# Refining a minibinder against a Bacillaceae spore coat protein

The surface this binder covers is largely hydrophobic. It spans a helix bearing leucine and isoleucine side chains and neighbouring loops rich in proline, valine and phenylalanine, with a few polar groups among them. It belongs to a spore coat protein from Bacillaceae, and the sequence here may be just one domain of that protein.

Target sequence: MSCKDDKKHSHDTNCVCDVVNFINELQDVQHDNFCPTGCENPILGANCGGTSPLANTRPFVLFDKKGGIFLPASCFNIINPGSMTSDAFELPIPVPSPFLRVEDVDCDCCAVLRVLVPDVSNLSSGALDDLIRELSLFLPTTNHPSTQADFQAIARTLICKYQNGITFRDTGGGSGVSPRLTTEFFGLASTNFCITVDLQCFCAIQCLRDTFIGRV

Starting binder sequence: FSEGEEVIYDASKVSGKDIVEISEPYLNKKEIFYLLLPALMILELEEGEEEYFSRFRFWVKDGKLYIRRL

Computed backbone of the complex, before any changes:
Amino acid sequence: MSCKDDKKHSHDTNCVCDVVNFINELQDVQHDNFCPTGCENPILGANCGGTSPLANTRPFVLFDKKGGIFLPASCFNIINPGSMTSDAFELPIPVPSPFLRVEDVDCDCCAVLRVLVPDVSNLSSGALDDLIRELSLFLPTTNHPSTQADFQAIARTLICKYQNGITFRDTGGGSGVSPRLTTEFFGLASTNFCITVDLQCFCAIQCLRDTFIGRV
Amino acid sequence: FSEGEEVIYDASKVSGKDIVEISEPYLNKKEIFYLLLPALMILELEEGEEEYFSRFRFWVKDGKLYIRRL
């Protein structure tokens, strides 16, 4: 079932206007600087620059009407898809996360959303160090006293690191090797936590790069 | 050496060098990342506070986060 635009074409008064409107639309197609985070990209796996033929998920972030990032909590056991060594660390701690997957939407725009969490199983030690360092900047210091925990700033950091990757100086593991900039991406893991929302309560959606979510 | 000595991160010593942190000897970096998230986003620990959570003790002292498995 779909919601359709029922607006009728009531501009039959001037075919010059119709032709100019068509030309404008045609030119807009030719000038598509496709936004890398565009939700309208019709190819799953191609969002934001790469091709991932195995991708099954277009994760997104929702913004409430006050402009804040929606952060539902999750209690999760972390499951690292694709890990054969069972480095999974099961931690039954609720963690707010901005990353969402749509599981169902009804005709009233009530949706079932699954909370996703970062999956760092495939990050190198250097990328992981950089990510941990970035997050640890939110810990109090003598020159950076603790502010109220800024869940919004932490969420923005995770979103940006997910979307743009983690760029760090990689020494190549050897003494005397010149460091170089390396970029690595982390994935997302599903949780067992779903939340039902009224999509009309949100003012914005930001779609992120497509990814694969393995079975829990 | 003496059991129980753990320093996870020292954000006050950013100098472009690796910060040498002594964590609970059974925690790898992936575990540290996943424990850091609740420490920052759920527990909201401030300087001098501590919390016991999920078989771990978390505390902040002198701008450093400490984690010990119980």

The 70-residue binder meets this surface mainly through its second helix. Every structure and binding outcome here comes from computation rather than experiment. Each round alters the current lead, meaning the best design so far, beginning with the starting binder.

## Round 1: Position 31

With tyrosine in place of the binder's Glu31, predicted binding is weaker than for the current lead. Glu31, on the second helix, rests against the target's Phe89. An aromatic ring might seem a natural partner for phenylalanine, but the variant cannot be placed reliably on the target, so its contacts offer no explanation. Glu31 stays.

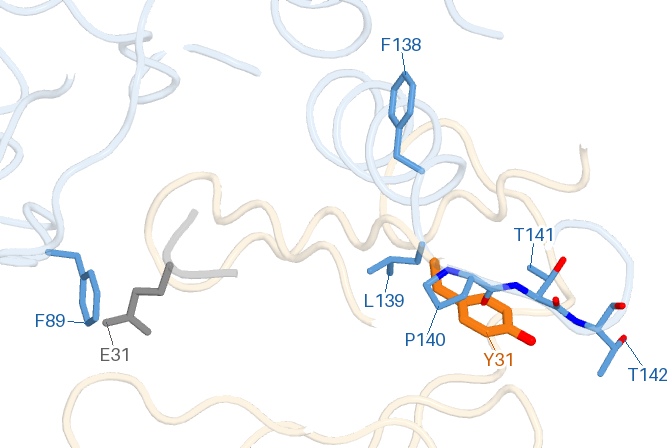
Tyrosine in place of Glu31, overlaid on the earlier pose with target Phe89 and Leu139 to Thr142, showing the old side chain in gray, the new in orange and the target in blue. Throughout, dashed lines are the polar contacts of just the one model drawn; the text counts only contacts that most of the models share.

## Round 2: Position 42

Note on methionine in place of the binder's Ile42: predicted binding stays about level. From the second helix, isoleucine touches the target's Pro94 and Pro96. Methionine keeps Pro94 and trades Pro96 for Val95, while the binder's Phe53 loses touch with Pro94. One hydrophobic arrangement seems to replace another of similar value, and the lead is unchanged.

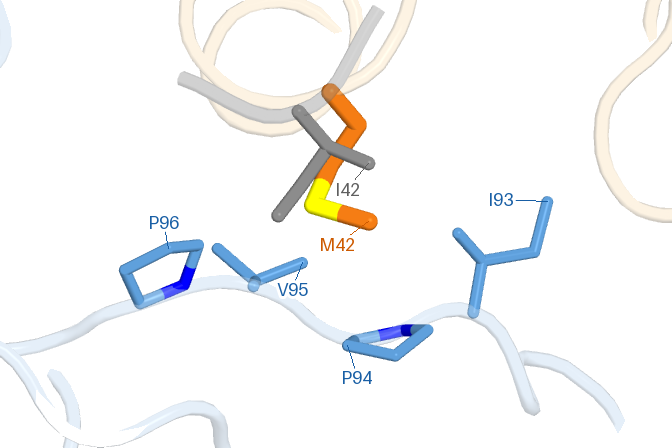
Methionine in place of Ile42, with target residues Ile93 to Pro96.

## Round 3: Positions 12 and 65

Introducing arginine in place of the binder's Ser12 and glycine in place of its Leu65 is predicted to lower binding. Ser12 lies in a loop with no stable target contact, while Leu65, on the fourth strand, leans on the target's Leu139. Glycine removes that side chain and could loosen the strand. However, the variant's placement is uncertain and neither change can be blamed alone. Both are dropped.

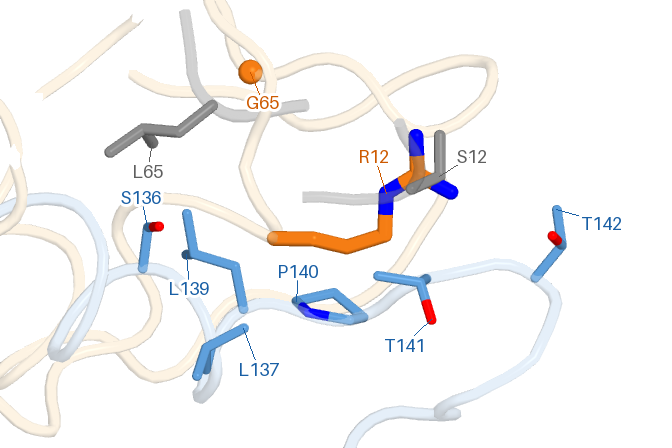
Arginine in place of Ser12 and glycine in place of Leu65, overlaid on the earlier pose with target Ser136, Leu137 and Leu139 to Thr142.

## Round 4: Position 65

I'd call isoleucine in place of the binder's Leu65 a loser for predicted binding. Isoleucine is as large and as hydrophobic as leucine, but branches closer to the backbone. Again no dependable pose emerges. Leucine's particular shape may matter, either against the target's Leu139 or within the binder's own fold, and it is retained.

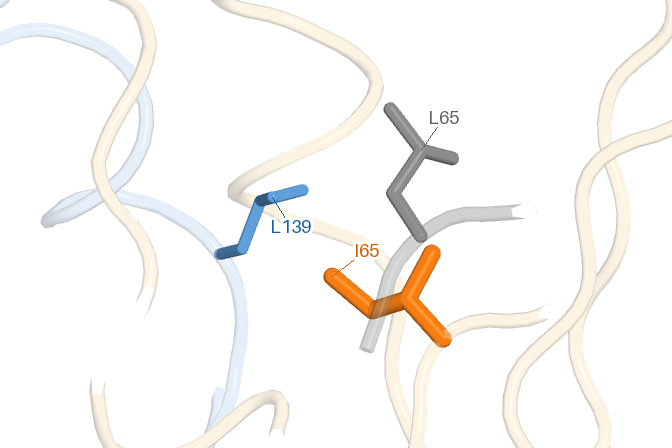
Isoleucine in place of Leu65, overlaid on the earlier pose with target Leu139.

## Round 5: Position 2

Swap in aspartate for the binder's Ser2 and the design is expected to bind much like the current lead. This loop residue near the chain's start has no lasting contact with the target, so the added charge may have little to act on. The variant's pose is uncertain, which makes that reading tentative. The change is not kept.

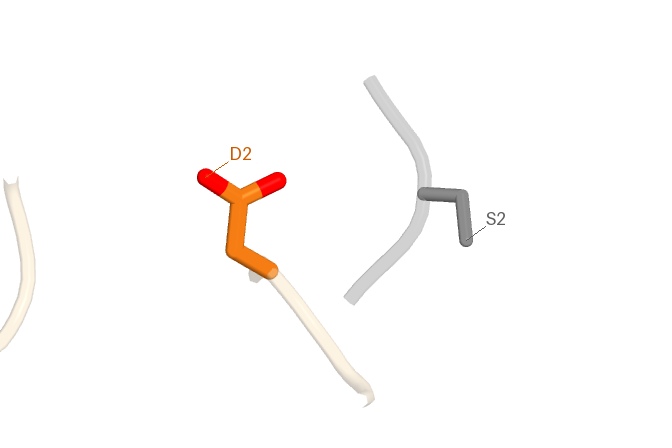
Aspartate in place of Ser2, overlaid on the earlier pose, with no target residue near enough to draw.

## Round 6: Position 31

With leucine in place of the binder's Glu31, modelled binding is weaker than for the current lead. Like tyrosine, leucine offers the target's Phe89 a more hydrophobic partner, and it too yields no trustworthy pose. Both remove a negative charge, which may be useful here, although the contacts do not show why. Glutamate remains.

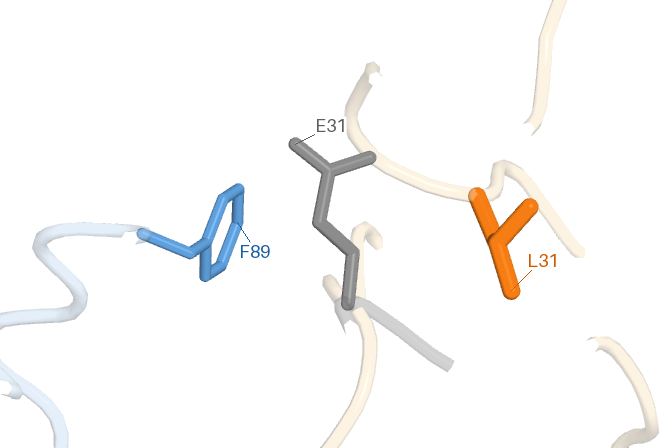
Leucine in place of Glu31, overlaid on the earlier pose with target Phe89.

## Round 7: Position 35

Note on alanine in place of the binder's Leu35: predicted binding goes down. Leucine extends from the second helix to the target's Leu91. Alanine suits a helix but has only a methyl group to offer, so lost hydrophobic packing is a plausible cause. With the variant's placement unresolved, that remains an inference. Leu35 is kept.

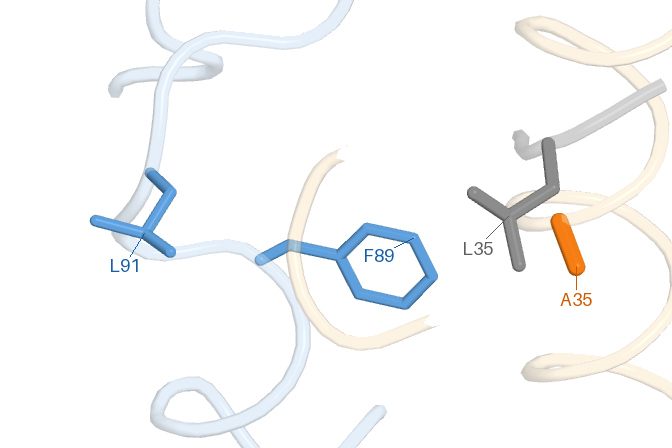
Alanine in place of Leu35, with target Phe89 and Leu91.

## Round 8: Position 16

Introducing alanine in place of the binder's Gly16 is predicted to raise binding by a large margin. Glycine, in the first helix, has no regular target contact, and alanine only grazes the target's Leu139 and Pro140.

The larger difference is that the binder shifts on the target. Its Ser12 gains a backbone hydrogen bond with the target's Asn143, and its Ser15 settles against Thr141 and Thr142. In exchange, the binder's Lys30 gives up contact with the target's Leu128 and a hydrogen bond to the Ser121 backbone, and its Tyr34 loses one to the Val120 backbone.

Alanine favors a helix more than glycine does, so it may steady this segment and help the adjoining loop engage. This variant becomes the current lead, and later rounds start from its shifted contacts.

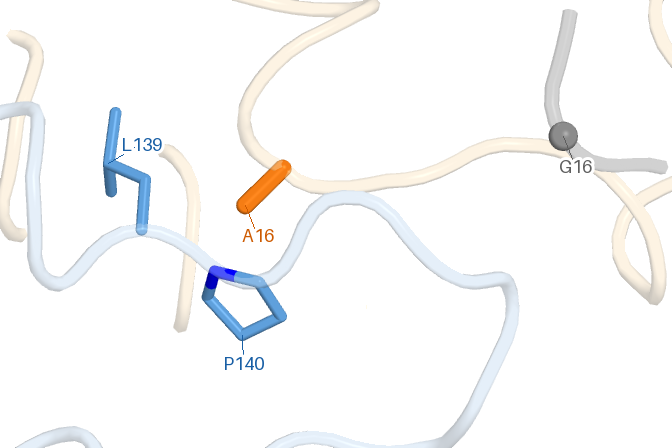
Alanine in place of Gly16, with the old binder overlaid on the new pose beside target Leu139 and Pro140.

## Round 9: Positions 37 and 53

I'd call lysine in place of the binder's Leu37, together with methionine in place of its Phe53, a heavy loser for predicted binding. In the lead, Leu37 on the second helix meets the target's Pro96 and Ile154, and Phe53 on the second strand meets Phe89. Burying a lysine charge among nonpolar groups is usually costly, and losing an aromatic ring could hurt too. The variant has no reliable pose and the two effects cannot be separated. Neither change is kept.

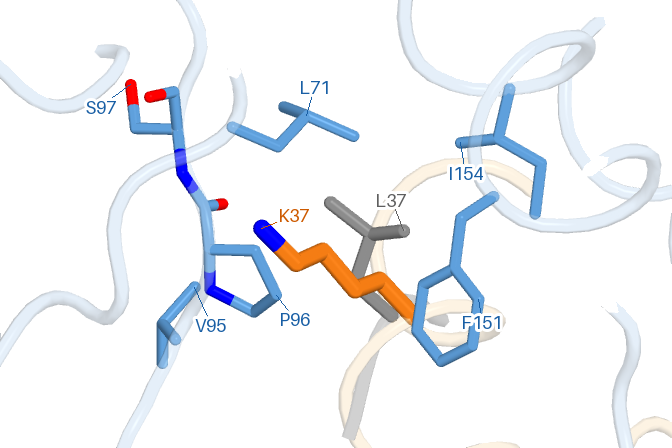
Lysine in place of Leu37, overlaid on the earlier pose with target residues including Val95, Pro96, Phe151 and Ile154.

## Round 10: Position 51

Swap in methionine for the binder's Glu51 and the design ends up a stronger predicted binder. Both side chains reach from the second strand to the target's Pro94, and the only contact that differs is a lost one, between the binder's Glu44 and the target's Ser146. The benefit probably lies in the chemistry: a proline ring is better matched by a flexible, nonpolar chain than by a carboxylate that prefers water. Met51 joins the lead.

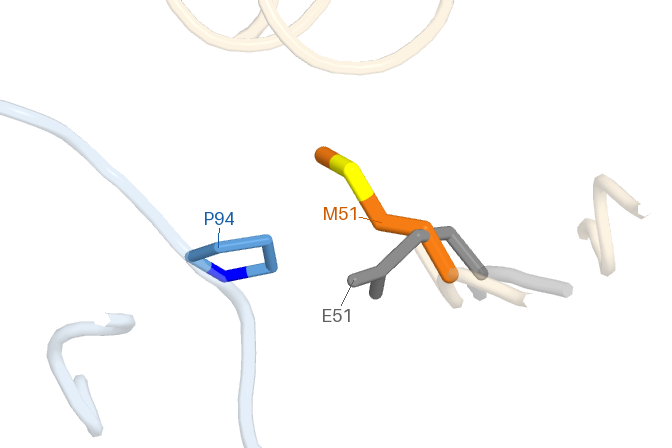
Methionine in place of Glu51, with target Pro94.

## Round 11: Positions 38 and 43

With isoleucine in place of the binder's Pro38 and threonine in place of its Leu43, predicted binding is stronger than for the current lead. Both sit in the second helix. Pro38 touches the target's Val95 and Pro96, whereas isoleucine keeps only Val95. Leu43 contacts the target's His144 and shares a backbone hydrogen bond with it, whereas threonine merely brushes Asn143.

Elsewhere, the binder's Ala11 and Val14 gain backbone hydrogen bonds with the target's Asn143. Its Leu36 picks up the target's Ile132 as its Phe33 lets go of it, and its Leu37 loses Pro96 and Phe151. Removing proline may regularize the helix, and the smaller threonine may make room for the loop, but neither change is tested alone. Both are carried forward.

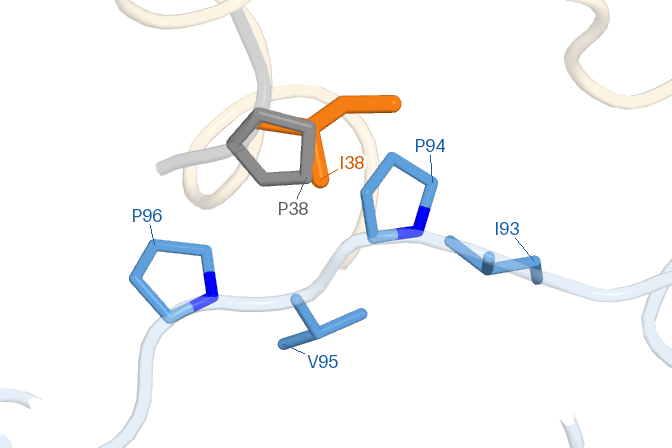
Isoleucine in place of Pro38, with target residues Ile93 to Pro96.

## Round 12: Position 40

Note on lysine in place of the binder's Leu40: computed binding goes down. From the second helix, leucine nestles among the target's Pro140, Thr147, Asp150 and Phe151. Lysine forms a salt bridge with Asp150 and a hydrogen bond to the His144 backbone, but leaves Pro140 and Thr147. The binder's Glu44 also moves its hydrogen bond from the target's Thr147 to Ser146 and loses Phe151. The new polar bonds apparently do not repay the lost packing and the cost of taking a charge out of water. Leu40 stays.

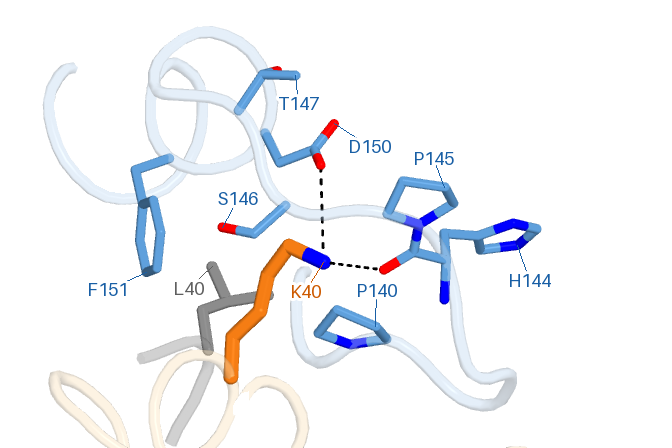
Lysine in place of Leu40, with target residues including Pro140, His144, Thr147, Asp150 and Phe151.

## Round 13: Position 13

Introducing glutamate in place of the binder's Lys13 is expected to leave binding essentially intact. Either side chain makes only glancing contact with the target's Asn143. That a charge reversal matters so little suggests this loop position mostly faces solvent. The lead keeps lysine.

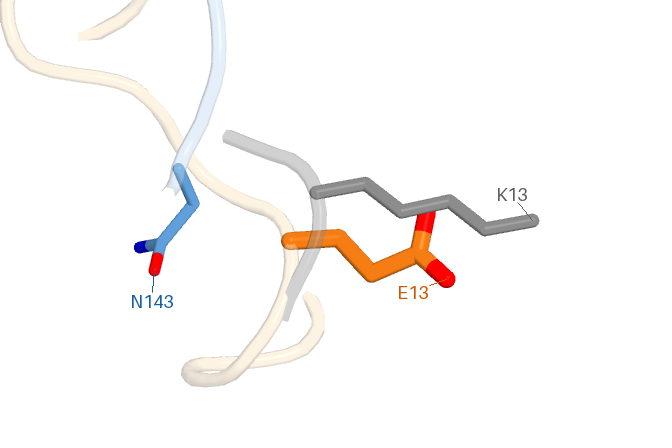
Glutamate in place of Lys13, with target Asn143.

## Round 14: Position 34

I'd call asparagine in place of the binder's Tyr34 a loser for modelled binding. Tyrosine does two jobs from the second helix, lying against the target's Met84, Phe89 and Val120 while hydrogen bonding to the Pro118 backbone. Asparagine does neither and only skims the target's Ile78, and the binder's Lys30 slips off Val120. The site seems to need a ring's reach and bulk as well as a polar tip. Tyr34 is retained.

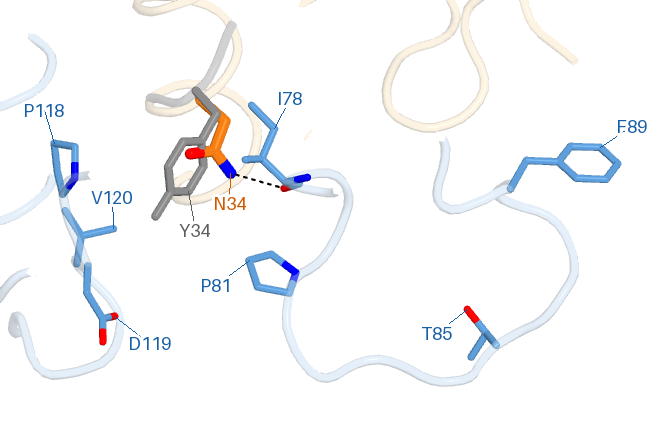
Asparagine in place of Tyr34, with target residues including Ile78, Phe89, Pro118 and Val120.

## Round 15: Position 29

Swap in tyrosine for the binder's Lys29 and the design ends up a far weaker predicted binder. This second-helix lysine lies along the target's Leu128, hydrogen bonds to Ser125 and forms a salt bridge with Asp129. Tyrosine touches Leu128 and Ile132 but loses both polar links. Despite some new contacts elsewhere, the binder's Leu40 and Glu44 also part from the target's Thr147. Added hydrophobic area appears to be a poor substitute for a well-placed charge here, so Lys29 stays.

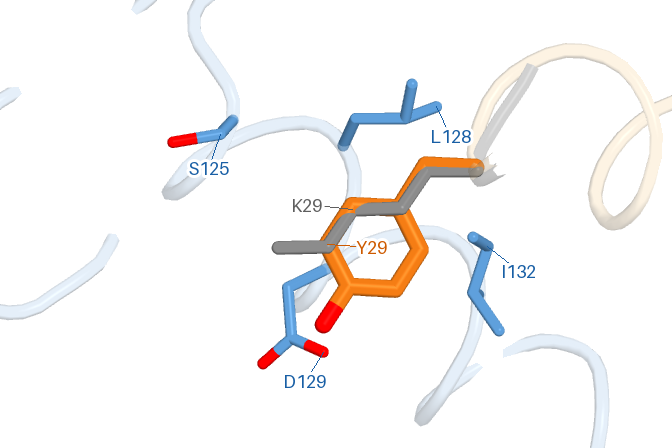
Tyrosine in place of Lys29, with target Ser125, Leu128, Asp129 and Ile132.

## Round 16: Position 14

With leucine in place of the binder's Val14, predicted binding is weaker than for the current lead. The backbone hydrogen bond between this loop position and the target's Asn143 survives, and the binder's Ser12 adds another. However, its Leu40 loses contact with the target's Thr147, and its Glu44 loses the hydrogen bond to that residue and now touches Ser146. The larger side chain may nudge the second helix out of its preferred seat. Valine is kept.

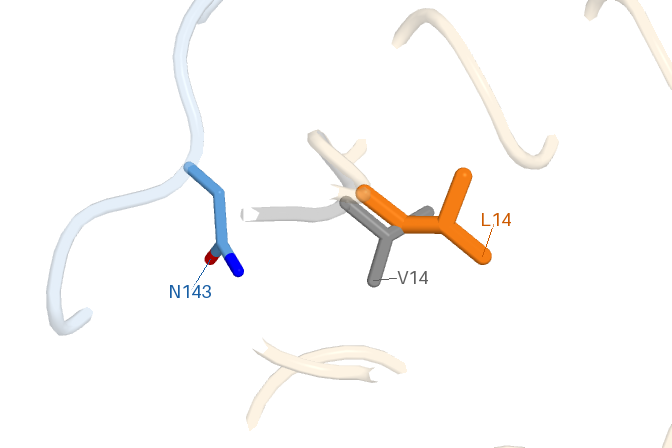
Leucine in place of Val14, with target Asn143.

## Round 17: Position 12

Note on glutamine in place of the binder's Ser12: predicted binding holds roughly steady. Both polar side chains only just reach the target's Asn143 from the loop, and the binder's Lys30 loses contact with the target's Val120 at no evident cost. The extra length seems to find nothing useful, and the change is not adopted.

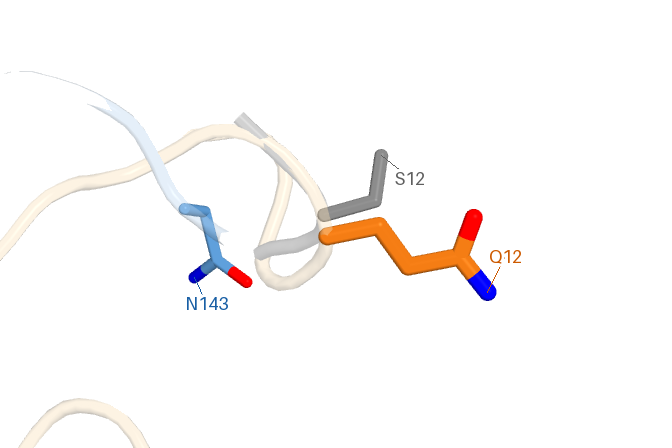
Glutamine in place of Ser12, with target Asn143.

## The resulting design

The best design is the lead from round 11, carrying Ala16, Ile38, Thr43 and Met51. Its interface is modelled with confidence, and its predicted binding is far stronger than that of the starting binder.

Final binder sequence: FSEGEEVIYDASKVSAKDIVEISEPYLNKKEIFYLLLIALMITELEEGEEMYFSRFRFWVKDGKLYIRRL

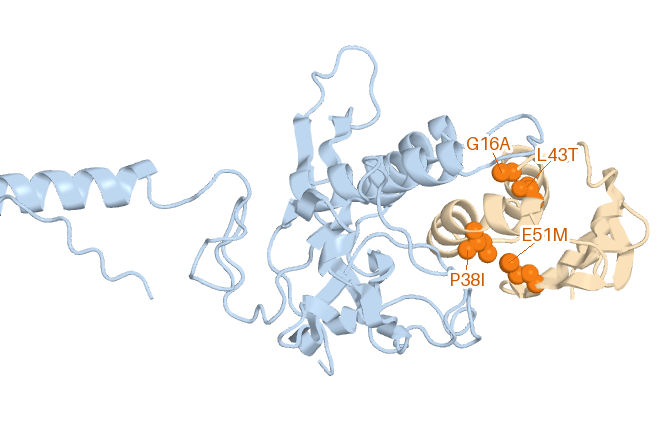
The final complex, with the target in pale blue, the binder in pale orange and the side chains that differ from the start as orange spheres.

## What this target wants from a binder

The predictions favor a helix with a broad hydrophobic face. The binder's Phe33, Leu36, Leu37, Ile38, Leu40 and Met41 cover target residues including Val95, Pro96, Leu131, Ile132, Leu135 and Phe151, although most of these positions were not tested singly. Beside that face, the models prefer a nonpolar methionine at binder position 51 against the target's Pro94, and tyrosine at 34 to combine packing with a hydrogen bond to the Pro118 backbone.

Specific polar links complete the interface. The predictions favor lysine at binder position 29 for the target's Ser125 and Asp129. The bond between the binder's Glu44 and the target's Thr147 also looks worth protecting, since it disappears in several variants predicted to bind more weakly. Alanine at binder position 16 and the compact valine at 14 appear to help the binder sit well along the target's Pro140 to Asn143, while positions 12 and 13 tolerate the polar alternatives tried singly.

The models argue against lysine at binder position 40, even with a salt bridge available, and possibly at 37. They also disfavor shrinking Tyr34, enlarging Val14 and trading Lys29 for an aromatic ring. In the starting pose, and with less structural certainty, they favor leaving Glu31, Leu35 and Leu65 as they are.